Designing a nanobody against a Chishuiella changwenlii protein

The target is the Por secretion system C-terminal sorting domain-containing protein from Chishuiella changwenlii.

Target sequence: MKHVILFLSFFILTLGTASAQSRFDQDKAPISLYPNPASVSFTVKFESPSKINTVAVYSIIGNEVMSKKYEGNSKLNFNIQSLKKGKYIVRVFNNDGSTETLSLIKN

Starting nanobody, numbered sequentially along the chain: QVQLVESGGGLVQAGGSLRLSCAASGFINGLDPMRWYRQAPGKEREWVAAIYAGAGTTYYADSVKGRFTISRDNAKNTVYLQMNSLKPEDTAVYYCNVEKYHEDGPSTDYWGQGTQVTVSA

Backbone model:
Amino acid sequence: MKHVILFLSFFILTLGTASAQSRFDQDKAPISLYPNPASVSFTVKFESPSKINTVAVYSIIGNEVMSKKYEGNSKLNFNIQSLKKGKYIVRVFNNDGSTETLSLIKN
Amino acid sequence: QVQLVESGGGLVQAGGSLRLSCAASGFINGLDPMRWYRQAPGKEREWVAAIYAGAGTTYYADSVKGRFTISRDNAKNTVYLQMNSLKPEDTAVYYCNVEKYHEDGPSTDYWGQGTQVTVSA
């Protein structure tokens, strides 16, 4: 009884008539970010890079602190020596307007 | 909870200009990208432009580059789409979107109800 109700509710809710919806990341390319935590630099590695436009780093309040346009690289390296210690958000912006989000900890 | 209200749509002749507005209620921080999408009759919804509210970095679909400009007024919590050199192919319902970032879960998309843009030959 509980399992049937939850299962049906889950699928029905994902088709949603509401103005708000959780995202489902069904087509995301595998993306690696290392090292994390990082002190001097970090690297973003792409397994399926053909749809990627830009990778950018944001502070937790949303200020863009750096970005690099994707130029066909399998990897992008970011020098973060000048960043204050703390948490940052790394966003991958794709050519279809979708985004992918990873956390970065700066030591 | 975020609500989005689009305005500024209408009928315009080819070559003309329109400015769309999307007023947001509720808190939107700089990690929450705001976007414009459009949907023409019989077609799938397509992305048009995006702005990252904190940095103001902008991105455009190839079909609108050089003609459309997305911008944001943080004080009014409003995003704009300036559409110049309009073509009949730009005829669509234009939707505003915001993707709310959540540290502990998937992002949440919020959508407006859309505003009609019609470009006559």
């Amino acid at each position: 009884m509980k399992h049937v109700i939850l299962f049906l509710s889950f699928f029905i809710l994902t088709l949603g008539t509401a103005s708000a919806q959780s995202r489902f990341d069904q087509d995301k390319a595998p993306i690696s970010l290392y090292p994390n935590p990082a002190s001097v630099s970090f690297t973003v590695k792409f397994e399926s890079p053909s749809k990627i436009n830009t990778v950018a780093v944001y502070s937790i309040i949303g200020n863009e602190v750096m970005s690099k346009k994707y130029e066909g690289n399998s990897k992008l390296n970011f020098n973060i020596q000048s960043l204050k210690k703390g948490k940052y958000i790394v966003r991958v912006f794709n050519n279809d307007g979708s985004t992918e989000t990873l956390s970065l900890i700066k030591n | 909870q975020v609500q989005l209200v689009e305005s500024g749509g209408g009928l315009v002749q080819a070559g003309g200009s329109l400015r769309l507005s999307c007023a947001a209620s509720g808190f939107i921080n700089g990690l929450d990208p705001m976007r414009w999408y459009r949907q023409a009759p019989g077609k799938e919804r397509e992305w048009v432009a995006a702005i990252y509210a904190g940095a103001g970095t902008t991105y455009y679909a190839d079909s609108v580059k050089g003609r459309f400009t997305i911008s944001r007024d943080n004080a009014k919590n409003t995003v704009y789409l300036q559409m110049n050199s309009l073509k009949p192919e730009d005829t669509a319902v234009y939707y505003c979107n915001v993707e709310k970032y959540h540290e502990d879960g998937p992002s949440t998309d919020y959508w407006g109800q859309g505003t009609q843009v019609t470009v006559s030959a």

All structures and binding effects described here come from computation, and none is an experimental finding.

1. Problem: The starting binder has no reliably predicted pose. What does changing serine 107 to lysine in its CDR3 loop do? Solution: The edit is predicted to be neutral. The pose remains uncertain, and the starting design stays the reference.

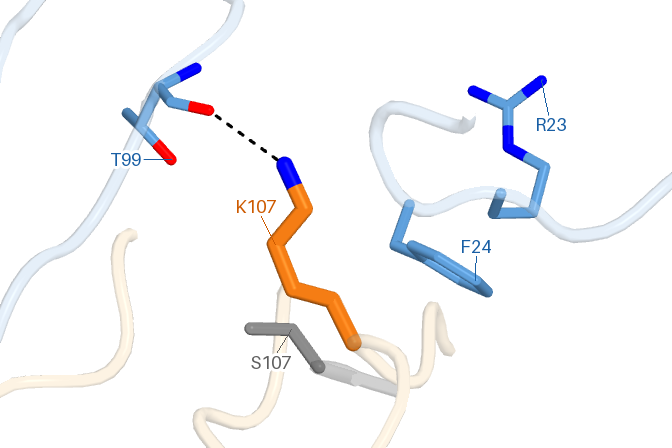
Serine 107 to lysine beside target Arg23, Phe24 and Thr99, with the old side chain gray, the new one orange and target residues blue. In every panel, a dashed line is a polar contact in that particular model; the description keeps to bonds found in a majority of the models.

2. Problem: Binder Tyr52, in CDR2, has no contacts that can yet be trusted. How does tyrosine 52 to methionine fare? Solution: This variant is a better predicted binder and becomes the reference. A pose emerges with Met52 against target Tyr58, perhaps because a flexible, nonpolar chain fits that ring more easily.

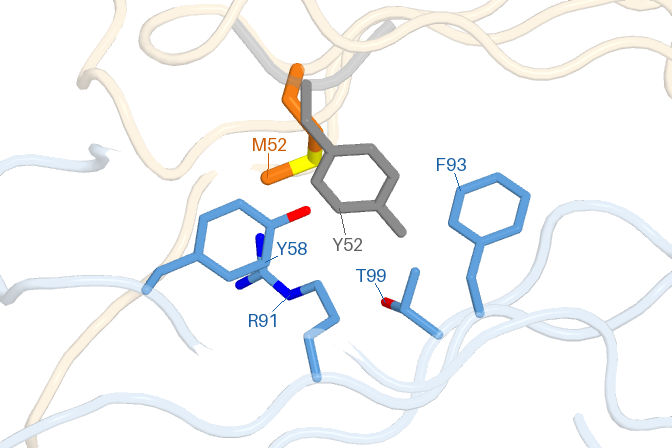
Tyrosine 52 to methionine, with target Tyr58, Arg91, Phe93 and Thr99.

3. Problem: In CDR3, binder Tyr101 rests on target Ile89 and Thr101. What follows from tyrosine 101 to methionine? Solution: The calculation disfavors it, and Tyr101 stays. The pose becomes uncertain again, suggesting that the broad ring helps seat the binder on these strand residues.

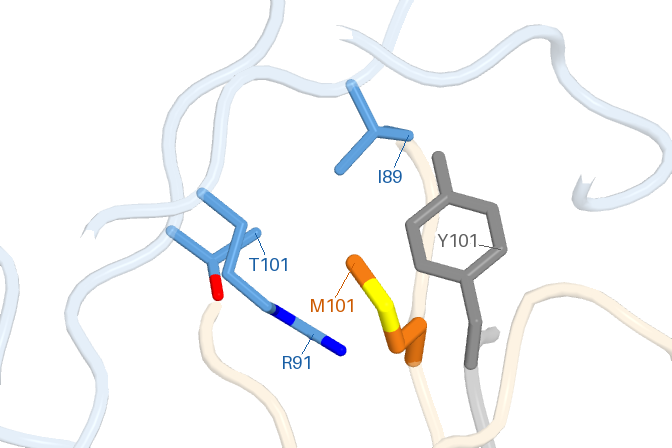
Tyrosine 101 to methionine, with target Ile89, Arg91 and Thr101.

4. Problem: What if the same ring is replaced by changing tyrosine 101 to arginine? Solution: The variant is inferior by the score and is dropped. Arg101 touches and hydrogen-bonds to target Thr101, but leaves Ile89 and brings its positive charge near target Arg91. Binder Glu103 also loses its salt bridge to target Lys87. Repulsion may contribute, though both replacements point to the value of the ring.

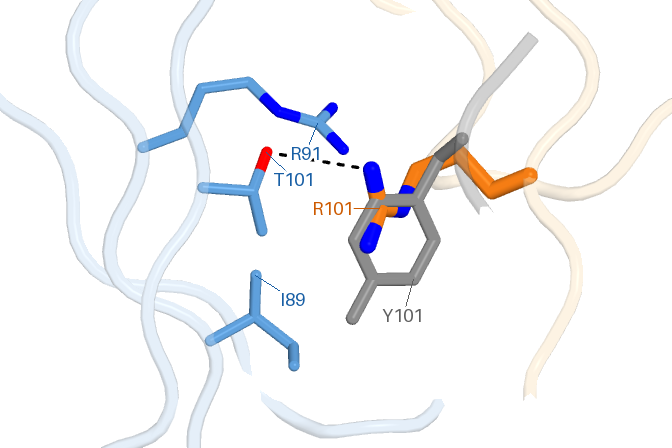
Tyrosine 101 to arginine, with target Ile89, Arg91 and Thr101.

5. Problem: Binder Gly54, in CDR2, only grazes target Gly62. What is the effect of glycine 54 to asparagine? Solution: The edit is predicted to be beneficial and joins the reference. Asn54 brushes the target loop at Gly62 and Asn63, while binder Ala55 loses a backbone hydrogen bond to Gly62. These contacts do not readily explain the gain.

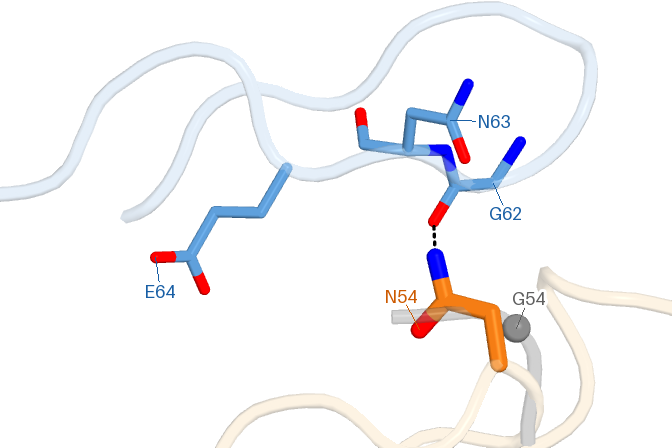
Glycine 54 to asparagine, with target Gly62, Asn63 and Glu64.

6. Problem: Binder Pro33, in CDR1, lies against target Arg91, and binder Ser107 has no lasting contact. What comes of combining proline 33 to leucine with serine 107 to lysine? Solution: The calculation favors the pair, and both carry forward. In a shifted pose, Leu33 meets target Phe93, and Lys107 hydrogen-bonds to the side chain and backbone of target Thr99. Binder Asn54 now sits on target Gly62 and hydrogen-bonds to Asn63 and the Ile61 backbone. Lysine alone was neutral in the starting design, but that different background leaves the credit here unresolved.

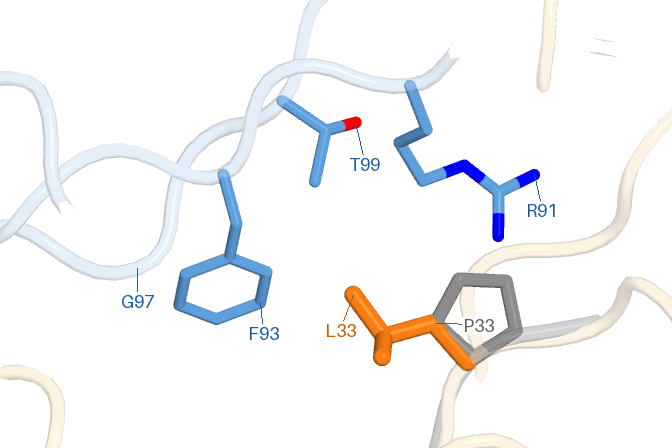
Proline 33 to leucine, with target Arg91, Phe93, Gly97 and Thr99.

7. Problem: In CDR1, binder Leu31 nestles among target Tyr58, Ile60, Gly62 and Ile89, with a backbone hydrogen bond to Arg91. Binder Arg35 hydrogen-bonds to the backbone of target Gly97. How do leucine 31 to phenylalanine and arginine 35 to tyrosine fare together? Solution: The variant is a far poorer predicted binder, with no dependable pose, and neither edit is kept. Phenylalanine may crowd the leucine's site, or tyrosine may fail to replace the arginine's bond; the two effects cannot be separated.

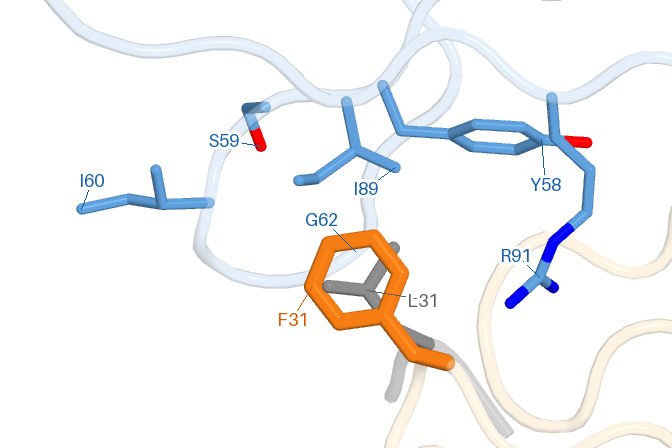
Leucine 31 to phenylalanine, with target Tyr58, Ser59, Ile60, Gly62, Ile89 and Arg91.

8. Problem: Binder Asn29, in CDR1, makes no consistent contact with the target. Does asparagine 29 to serine matter? Solution: The variant is superior by the score and becomes the reference. Ser29 makes no consistent contact either, so the interface offers no explanation.

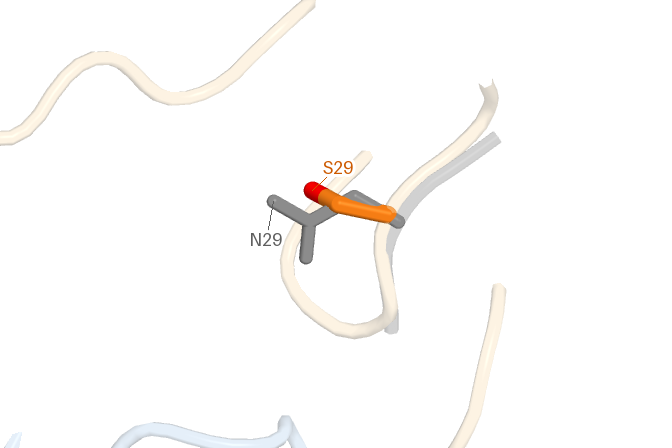
Asparagine 29 to serine, with no target residue near enough to draw.

9. Problem: Binder Asn54 engages target Ile61, Gly62 and Asn63, while Asp104 in CDR3 has no stable partner. What happens with asparagine 54 to aspartate plus aspartate 104 to arginine? Solution: The pair is predicted to be strongly deleterious and is discarded. Neither new residue holds a contact, and the pose moves. Binder Leu31 leaves target Tyr58 and Ile60, and binder Ala55 leaves Tyr58. Binder Tyr59 gains a hydrogen bond to target Glu64, but binder Lys65 approaches the like-charged target Lys69. The lost packing may explain the decline, though neither edit can be singled out.

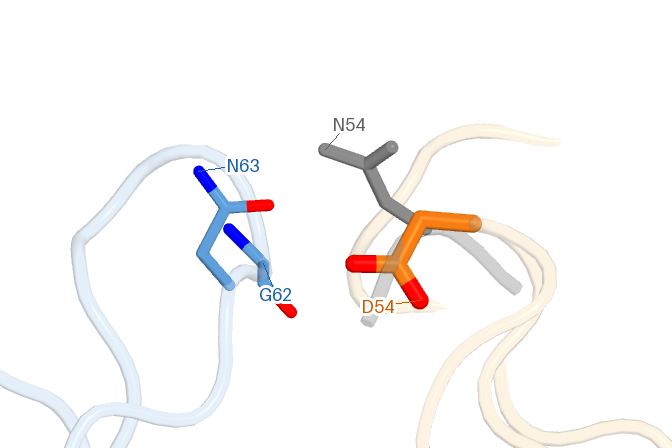
Asparagine 54 to aspartate, with target Gly62 and Asn63 and the old binder overlaid on the new pose.

10. Problem: With binder Asn54 still bonded to that target loop, what does reverting asparagine 54 to glycine do? Solution: The calculation finds little difference, and the reference stands. Gly54 merely skims target Gly62, and binder Ala55 comes off target Tyr58. The asparagine's hydrogen bonds apparently add little, and its earlier advantage may have depended on the background.

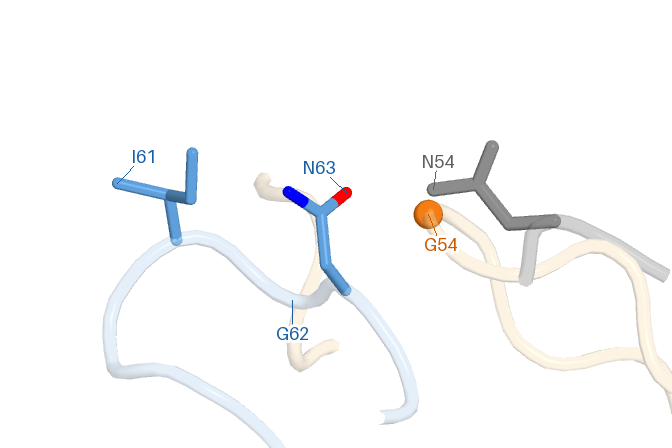
Asparagine 54 to glycine, with target Ile61, Gly62 and Asn63.

11. Problem: At the same site beside target Ile61, Gly62 and Asn63, how does asparagine 54 to methionine compare? Solution: It gives a better predicted binder, the new reference. Met54 lies across target Gly62 and Asn63. The asparagine's hydrogen bonds go, as do binder Ala55's contact with target Tyr58 and its backbone bond to Gly62. Since glycine matched asparagine, covering this loop with a longer nonpolar chain plausibly matters more than bonding to it.

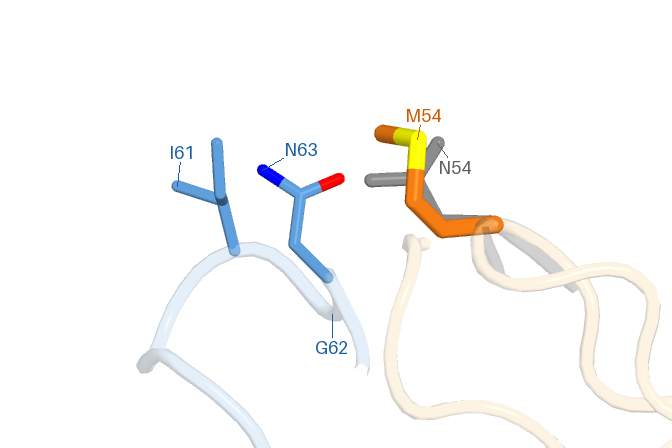
Asparagine 54 to methionine, with target Ile61, Gly62 and Asn63.

12. Problem: Binder Met52 now spans target Tyr58 and Phe93. What results from methionine 52 to leucine? Solution: The edit is disfavored by the calculation, so Met52 remains. Leu52 touches only Tyr58, and binder Tyr59 loses contact with target Thr54. Methionine's slender, unbranched chain probably reaches both rings in a way that suits the site better than leucine or the original tyrosine.

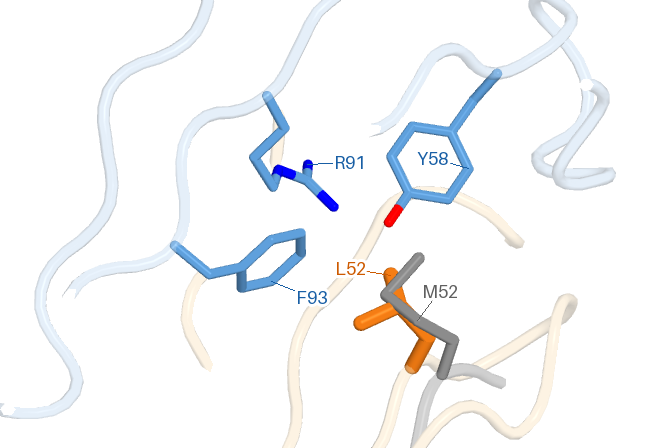
Methionine 52 to leucine, with target Tyr58, Arg91 and Phe93.

13. Problem: Binder Glu103, in CDR3, forms a salt bridge with target Lys87. What does glutamate 103 to glutamine change? Solution: The predicted effect is neutral, and glutamate is retained. Uncharged Gln103 makes only glancing contact with Lys87, so the bridge seems to contribute little, as is common for charge pairs exposed to water.

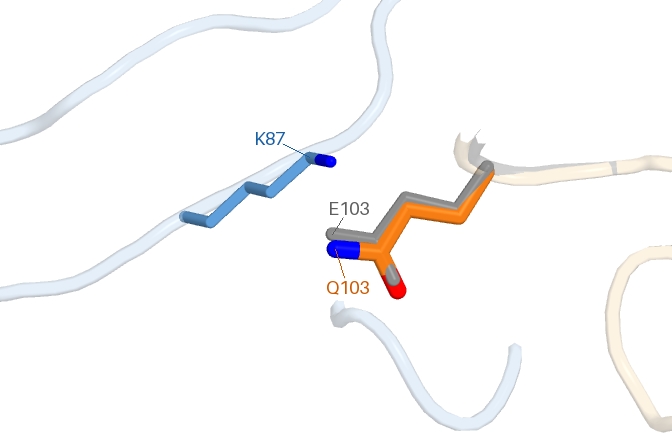
Glutamate 103 to glutamine, with target Lys87 and the old binder overlaid on the new pose.

14. Problem: Binder Leu33 sits against target Phe93. How does leucine 33 to phenylalanine perform? Solution: It is inferior by the score, and leucine stays. Phe33 keeps the Phe93 contact and adds target Thr99, so the contacts alone do not account for the loss. The rigid ring may be too bulky for the space.

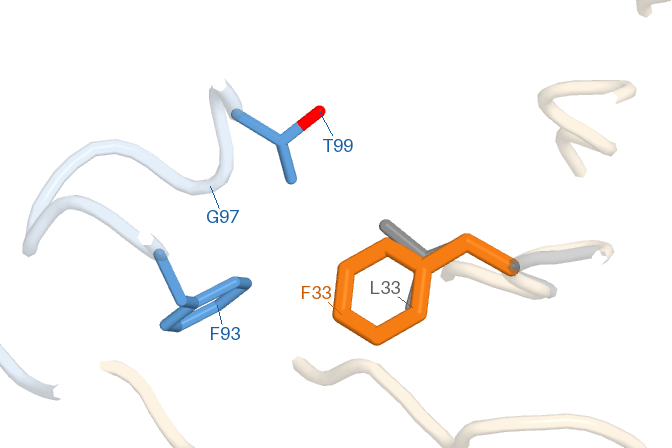
Leucine 33 to phenylalanine, with target Phe93, Gly97 and Thr99.

15. Problem: Binder Tyr59, in CDR2, covers target Thr54 and Phe93. What about tyrosine 59 to serine? Solution: This variant is a poorer predicted binder and is set aside. Ser59 keeps no regular contact, most likely because it is too short to reach the surface the ring covered.

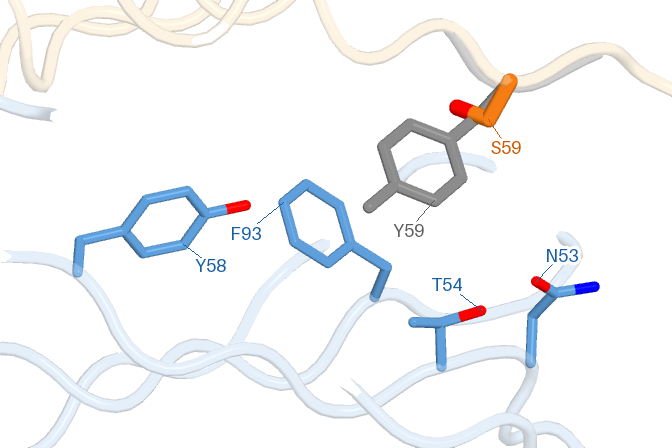
Tyrosine 59 to serine, with target Asn53, Thr54, Tyr58 and Phe93.

16. Problem: Binder Glu103 still pairs with target Lys87. What is the result of glutamate 103 to aspartate? Solution: The score is essentially unchanged, as is the reference. The shorter Asp103 preserves the salt bridge. Taken with the glutamine result, this suggests a position tolerant of modest changes in length or charge.

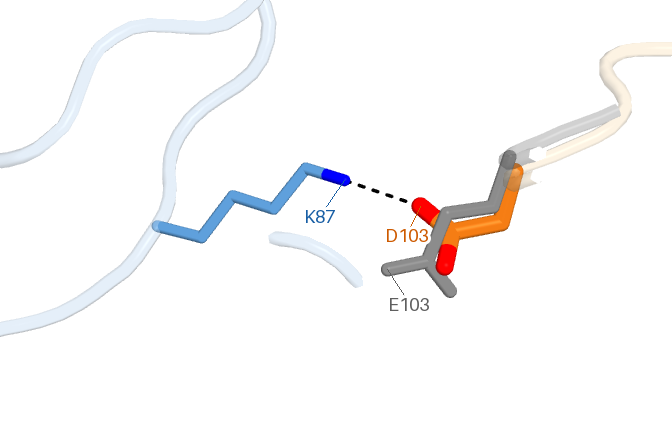
Glutamate 103 to aspartate, with target Lys87.

The best design overall is variant 11, which carries Ser29, Leu33, Met52, Met54 and Lys107. It is a far better predicted binder than the start, with a confidently modelled interface.

Final sequence: QVQLVESGGGLVQAGGSLRLSCAASGFISGLDLMRWYRQAPGKEREWVAAIMAMAGTTYYADSVKGRFTISRDNAKNTVYLQMNSLKPEDTAVYYCNVEKYHEDGPKTDYWGQGTQVTVSA

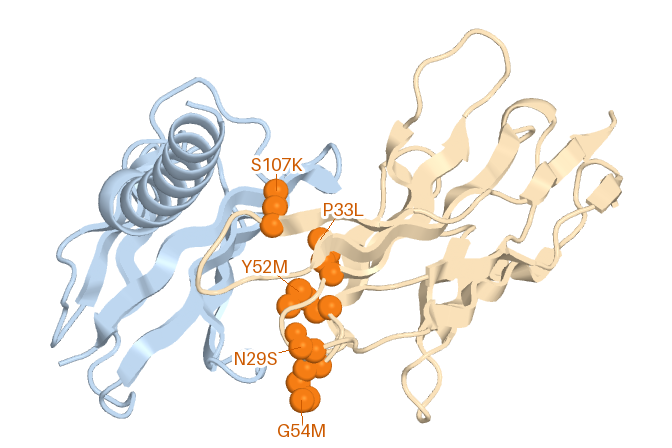
The final complex, with the target pale blue, the binder pale orange and side chains that differ from the start as orange spheres.

Against this target, the predictions favor well-fitted nonpolar side chains over the strand residues Tyr58, Ile89 and Phe93. On the binder, that means flexible methionine at 52, tyrosine rings at 59 and 101, and leucine rather than phenylalanine at 33. Binder Leu31 and Met54 extend the coverage to the target loop around Gly62.

Hydrogen bonds complete the modelled interface: binder Arg35 to target Gly97, binder Glu99 and Lys107 to target Thr99, and binder Thr57 to target Glu64. Framework Trp47 rests on target Asn95, Asp96 and Gly97. Their individual contributions are unresolved, while the salt bridge to target Lys87 appears optional.

The predictions argue against giving up the ring at binder position 59 or 101, especially for a positive charge beside target Arg91. They strongly disfavor pairing Phe31 with Tyr35, or Asp54 with Arg104, in the binder.